Scientist: A phenylalanine stands out among the many acidic side chains at this helical site on Hemerythrin HHE cation binding protein, from Youngiibacter.

The target is: MLASMDLRNEHDGILHGLRILDEISVTLQSGLNADRKDIEDLVWFFGMFTEKCHHGKEEGLYFPAIRRHAGGGAELTDELLKEHAEGKNLLARIKKHSGSPELFKIAEAYSVLLRKHIRKENEELFPMGDALIPKEEQAELLEAFGNFEDEVMGEGTHEKLHLLLKELERKYVHRNIHVL

The starting nanobody is: QVQLQESGGGLVQAGGSLTLSCAVSGLTDSTYLMGWFRQAPGKEREFVAAIRWSSGKTYYTDSVKGRFTISRDNAKNTVFLQMNSLKPEDTAVYYCAASTSVSVSSLYWGSSANYWGQGTQVTVSS

Predicted complex (target, then binder):
Amino acid sequence: MLASMDLRNEHDGILHGLRILDEISVTLQSGLNADRKDIEDLVWFFGMFTEKCHHGKEEGLYFPAIRRHAGGGAELTDELLKEHAEGKNLLARIKKHSGSPELFKIAEAYSVLLRKHIRKENEELFPMGDALIPKEEQAELLEAFGNFEDEVMGEGTHEKLHLLLKELERKYVHRNIHVL
Amino acid sequence: QVQLQESGGGLVQAGGSLTLSCAVSGLTDSTYLMGWFRQAPGKEREFVAAIRWSSGKTYYTDSVKGRFTISRDNAKNTVFLQMNSLKPEDTAVYYCAASTSVSVSSLYWGSSANYWGQGTQVTVSS
């Protein structure tokens, strides 16, 4: 179908991870403890799923296609590339400060950045690509996305990441509902 | 208009084998992931196996590796799940699934890209 549909589905996975990160940030801000290992595992999720796989597809395949077909594409994709770099920097800082009380501020900054970034892609970038990238190239992009994902993620990685998010969601996301 | 029709379920003794099939219609464009999920009573639906339609590359959950094989017949738009060395814990309703996304992650947390069959019961007695 359209290449953007694959990328939108991956945004749902990233938003799931961000929901968990937000709850960890709230937990820490409230003076409660969060397991350092869980924070490091969540950083691994964002490094693998968001940076390596999702942004890798965008930077290597989707953004070049936008730039070939859309007059405003160079300016928009340059802006998005800067946001990828800022996100990578913030994620590295989360990893470095995983045992620090100031972690929640860095985590909040990362979540705000990525949510705004995802909205910009969903509302500006993807409509541009859907309208301007030829149908035949959409199919080629989808095939290339699948091949890239197979190369980058390795066997069993998707399952591990999914099970990780389910466990972390169980530990952190519904924790405060019972305190109401 | 995508339609998925499972068949081949039934009752089998532990150590036995079954082959599930899924006939697919209404997929008119592009690259798909096809797969099998299962749901045991009182449990969430879980991933079993997937095949990338274009390349034939396969993916399995750890608990079925070496016992289950997913395959395809492009000419008949059909996906198969060969299940060998069946165990009582394999007892579930097995669902065929399709995604118009090529990402394996779409089978885990994509919402609107997935199509589901009605399910076929597999029961493994001890």

How do they meet?

Colleague: Structures and outcomes here are all computed, and none has been measured. Numbering runs sequentially along each chain, not by an antibody scheme. In the binder's CDR3, Trp109 lies against target Phe49, Phe45 and Leu165, while Arg52 in CDR2 forms a salt bridge with target Asp150. Each round starts from the parent, the best design so far.

Scientist: What do the CDR3 mutations Ser106Leu and Gly110His do?

Colleague: Predicted binding is essentially unchanged. Leucine rests on target Asn9 as serine does, and histidine finds no lasting partner, so the extra bulk seems to add little.

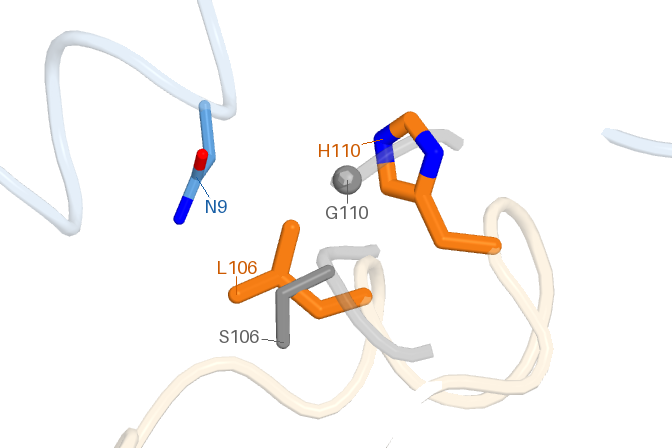
Ser106Leu and Gly110His near target Asn9, with old side chains gray, new ones orange and target residues blue. Throughout, dashed lines are the polar contacts of just the one model drawn; only those that persist from model to model count as bonds in the text.

Scientist: And Ser103Tyr, in the same loop?

Colleague: It is predicted to bind far worse. Ser103 hydrogen-bonds to target Asp6, Glu10 and Glu149. Tyrosine yields no reliable model of the complex, perhaps because its ring lacks room.

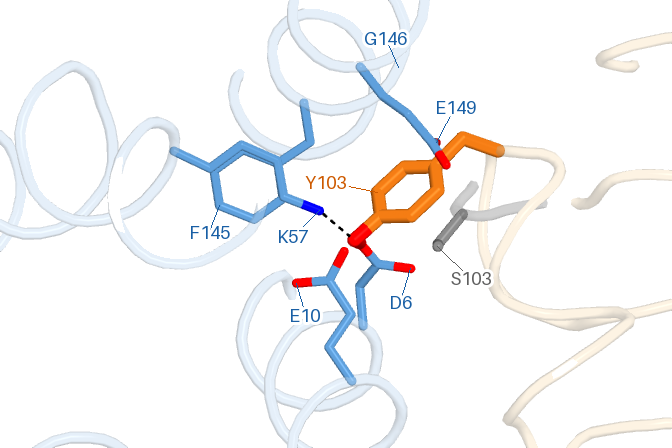
Ser103Tyr with target Asp6, Glu10 and Glu149.

Scientist: What about Ser103Glu with Ser54Arg in CDR2?

Colleague: That pair is expected to be a weaker binder. Ser54 has no steady contact to lose, whereas glutamate would replace a hydrogen-bond donor with a negative charge among target acids. Repulsion is plausible, but the placement is uncertain and either mutation could contribute.

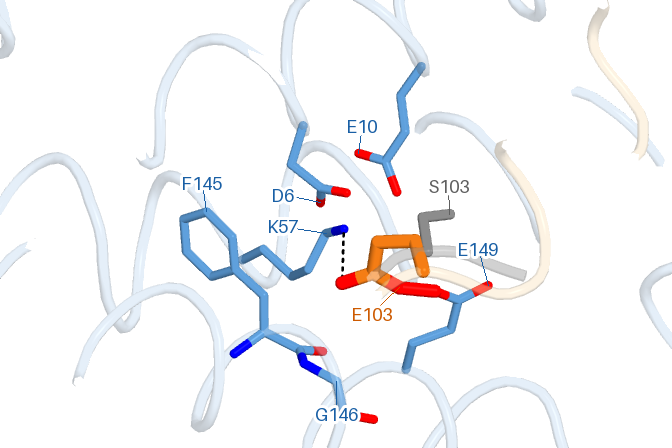
Ser103Glu with target Asp6, Glu10 and Glu149.

Scientist: How does Ser101Phe in CDR3 fare?

Colleague: It is predicted to be neutral. A hydrogen bond to target Asp6 gives way to packing on Met5 and Asn9, while neighboring loop residues lose some packing. The changes may cancel, and the parent stays.

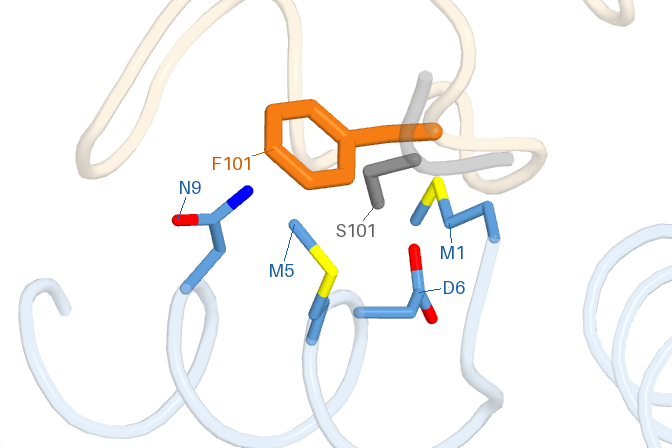
Ser101Phe with target Met5, Asp6 and Asn9.

Scientist: Next, Tyr32Arg in CDR1 and Val104Thr in CDR3?

Colleague: Predicted binding is improved, and both carry forward. Where tyrosine has no steady contact, arginine reaches target Leu142 and forms a salt bridge with Glu143, suiting this acidic surface. Threonine trades valine's packing on target His158 for a hydrogen bond, and loses a backbone bond to Glu149. CDR2 also gains hydrogen bonds, so the credit cannot be assigned.

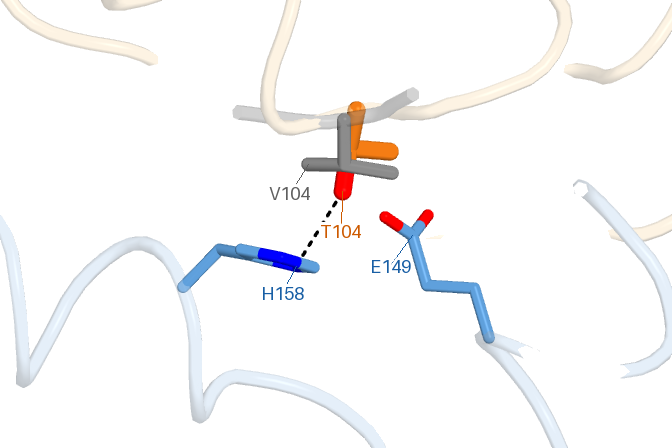
Val104Thr with target Glu149 and His158.

Scientist: What follows from Ser101Ile and Tyr108Asn, both in CDR3?

Colleague: They are predicted to destabilize the complex greatly, and no dependable pose emerges. Isoleucine cannot make serine's side-chain bond to target Asp6, and asparagine lacks the ring that covers target Glu159 and His162. Since phenylalanine is tolerated at 101, losing Tyr108 is a reasonable suspect, though unproven.

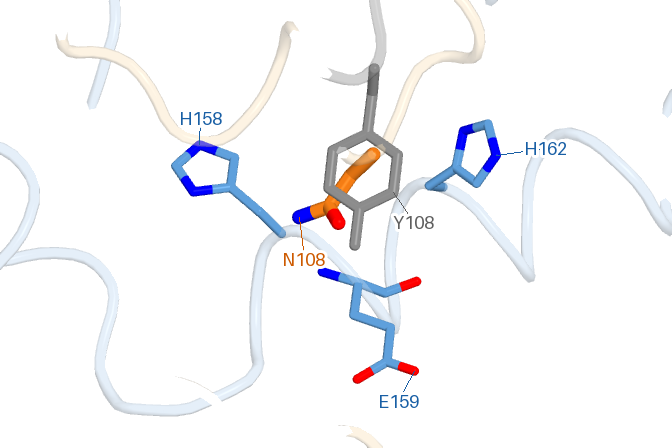
Tyr108Asn with target His158, Glu159 and His162.

Scientist: Suppose Ser54Asn comes with Ser105Val in CDR3?

Colleague: The design is expected to be a much weaker binder. The parent's Ser54 hydrogen-bonds to target Glu143. Asparagine does not, and binder Arg52 loses its bond to target Asn147. Valine touches target Phe49 and His158 just as serine does, so the cost may lie in CDR2.

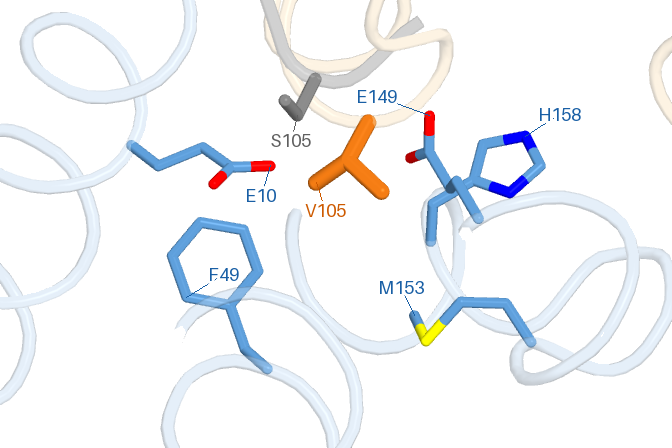
Ser105Val with target Phe49, Glu149 and His158.

Scientist: And Ser101Trp with Ser112Ala in CDR3?

Colleague: Predicted binding is sharply reduced. Tryptophan lies on target Met5 and Asn9 without the Asp6 bond, and alanine loses serine's slight touch on Met5. Farther away, binder Arg52 loses its bonds to target Gly146 and Asn147, suggesting that the nanobody shifts, perhaps to fit the large ring.

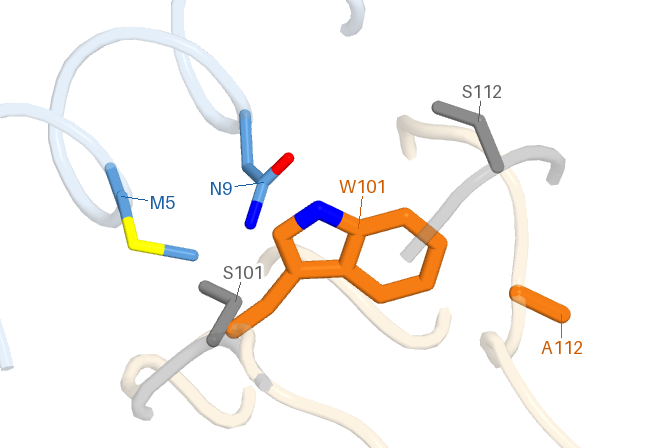
Ser101Trp and Ser112Ala near target Met5 and Asn9, with the old binder laid onto the new pose.

Scientist: How about Ser105Thr and Ser106Tyr?

Colleague: Together they are predicted to bind worse. Threonine adds a hydrogen bond to target His158, and tyrosine bonds to the backbone of target Asp6 and Glu10. A few contacts fade elsewhere, but these changes do not readily explain the result.

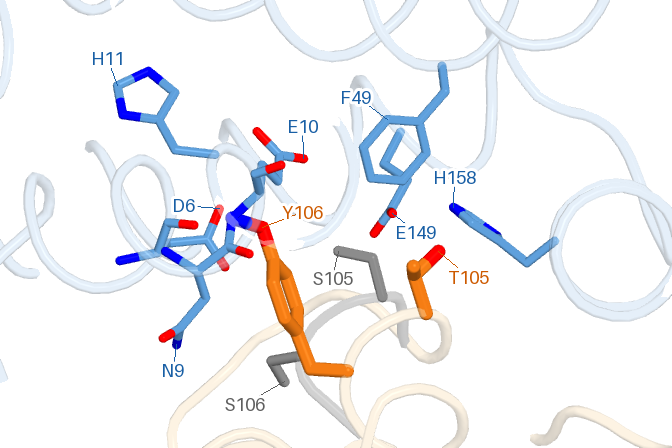
Ser105Thr and Ser106Tyr with target Asp6, Glu10 and His158.

Scientist: At the same positions, Ser105Glu and Ser106Gly?

Colleague: This round is predicted to be strongly deleterious. The serines pack on target Phe49, His158 and Asn9, while the mutant has no trustworthy placement. Glutamate may be repelled by nearby target Glu10 and Glu149, and glycine may loosen the loop.

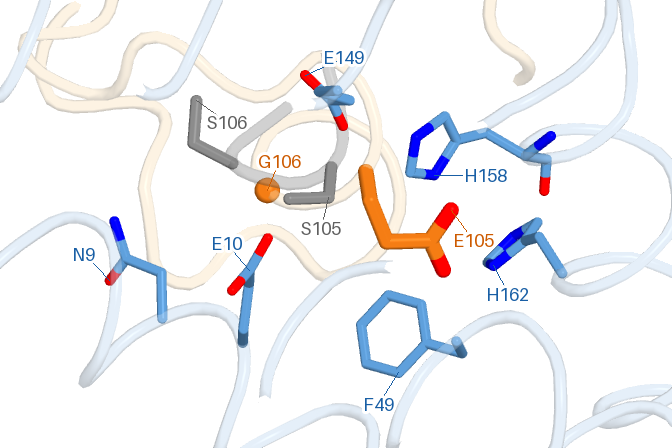
Ser105Glu and Ser106Gly with target Glu10, Phe49 and Glu149.

Scientist: What happens with Thr104Ile and Ala113Asn in CDR3?

Colleague: They are predicted to stabilize the complex, making this the parent. Isoleucine replaces threonine's hydrogen bond to target His158 with packing and restores the backbone bond to Glu149. Alanine only grazes target Asn9, whereas asparagine's amide hydrogen-bonds to it. Either could supply the gain.

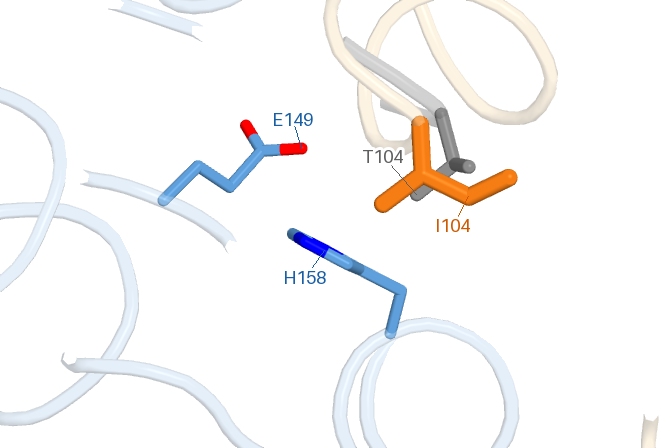
Thr104Ile with target Glu149 and His158.

Scientist: And Ser103Gly alone?

Colleague: It is expected to be a stronger binder, and it carries forward. Serine's bonds to target Asp6 and the target's own Lys57 disappear, and glycine merely brushes target Gly146 and Glu149. Binder Ile104 loses contacts too, but Tyr108 gains a bond to target Glu159, and Arg32 regains packing on target Leu142. Given the tyrosine and glutamate results, a plausible reading is that the loop settles better with no side chain here.

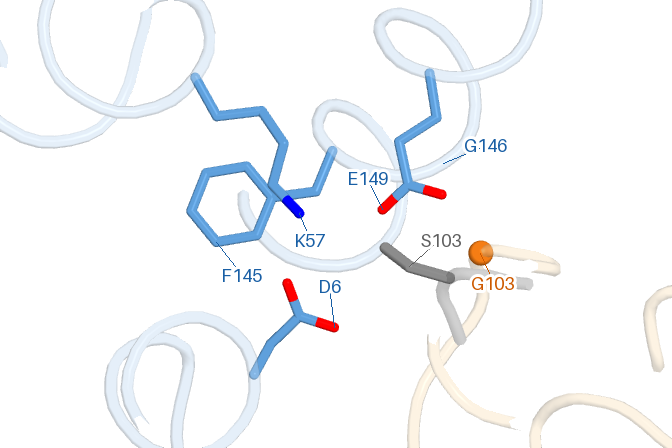
Ser103Gly with target Asp6, Lys57, Gly146 and Glu149.

Scientist: What of Arg52Glu with Ser101Gly?

Colleague: That design is predicted to bind much worse. Arginine bonds to target Gly146 and Asn147 and pairs with Asp150. Glutamate loses all this and sets like charges together. Glycine also gives up the bond to target Asp6, so the charge reversal is a likely cause without being isolated.

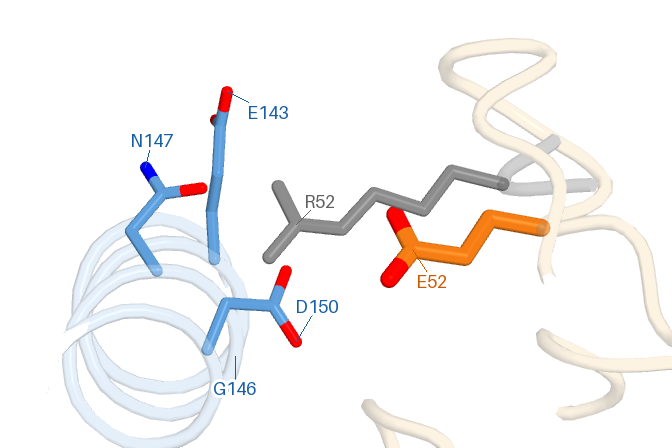
Arg52Glu with target Gly146, Asn147 and Asp150.

Scientist: And the binder's Lys57Arg, in CDR2?

Colleague: Predicted binding is reduced. Arginine keeps lysine's salt bridge to target Asp150 and adds packing, but binder Trp109 loses a hydrogen bond to target His158. The local contacts offer no clear explanation.

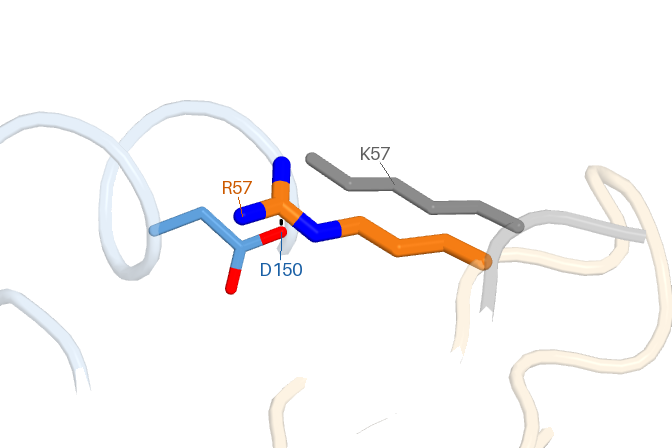
Binder Lys57Arg with target Asp150.

Scientist: How do Gly103Ser and Ile104Thr compare?

Colleague: They are predicted to destabilize the complex substantially. Serine bonds to target Glu149, and threonine, like isoleucine in this parent, makes only glancing contact. Binder framework residues Glu44 and Phe47 lose contacts with target Leu163 and Glu159. The outcome fits the preference for glycine at 103, though threonine may contribute.

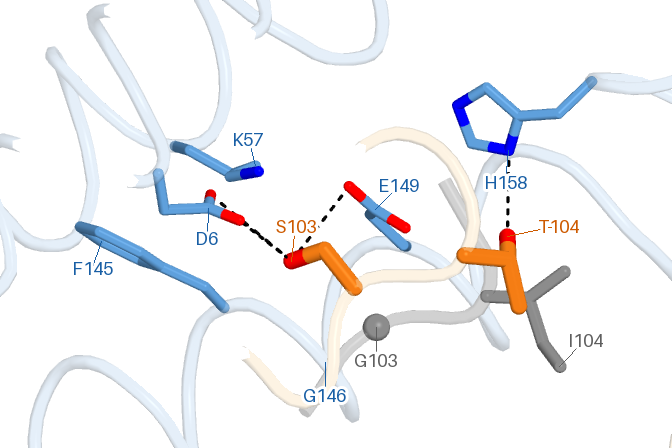
Gly103Ser and Ile104Thr with target Glu149 and His158.

Scientist: What about Ile104Phe and Gly110Leu?

Colleague: The pair is predicted to be highly deleterious. Phenylalanine gains packing on target His158 and a backbone bond to Glu149, while leucine, like glycine, scarcely reaches target Asp12. The same framework contacts vanish, along with binder Arg32's packing, so added bulk may displace the nanobody.

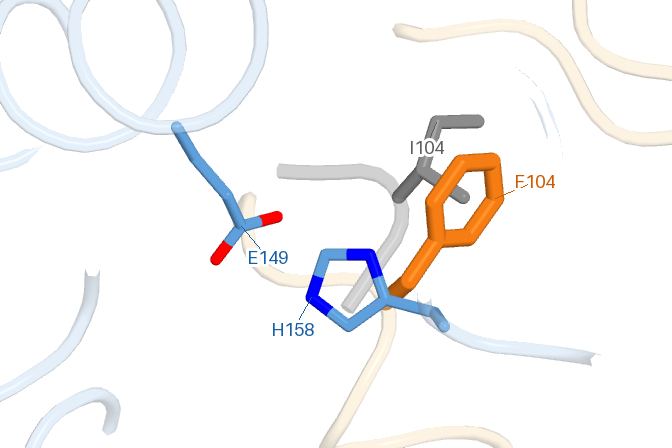
Ile104Phe with target Glu149 and His158.

Scientist: Which design comes out best?

Colleague: The one carrying Tyr32Arg, Ser103Gly, Val104Ile and Ala113Asn. It has a confidently modelled interface and is predicted to bind far better than the starting nanobody.

Its sequence is: QVQLQESGGGLVQAGGSLTLSCAVSGLTDSTRLMGWFRQAPGKEREFVAAIRWSSGKTYYTDSVKGRFTISRDNAKNTVFLQMNSLKPEDTAVYYCAASTSVGISSLYWGSSNNYWGQGTQVTVSS

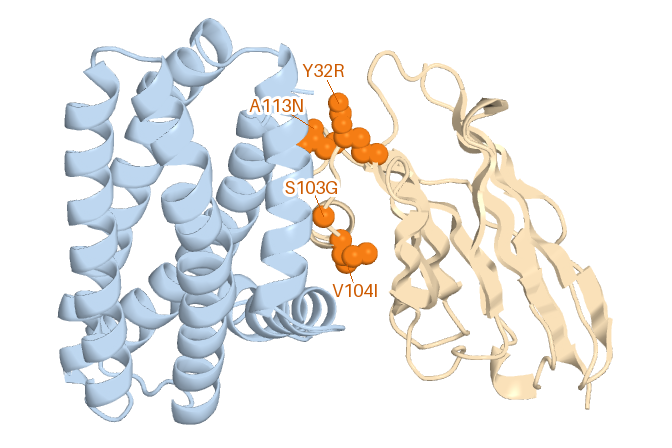
The whole final complex, with the target pale blue, the binder pale orange and side chains that differ from the start as orange spheres.

Scientist: So what does this target want from a binder?

Colleague: The predictions favor positive charges and hydrogen-bond donors along its acidic helix: binder Arg52, Lys57 and Tyr59 at target Asp150, Ser54 at Glu143, and Arg32 nearby on Leu142. They retain binder aromatics in CDR3, with Tyr108 over target His158 and His162 and Trp109 in the hydrophobic patch around Phe49, although Trp109 is never varied.

Elsewhere in that loop they favor glycine at 103 and small polar serines at 101 and 105, with Ile104 and Asn113 supported as a pair. Tyrosine at 103 and arginine at 57 are each disfavored. On evidence from paired mutations, the predictions also argue against glutamate at 52, 103 or 105, losing the ring at 108, and bulk that adds local contacts while disturbing the wider interface.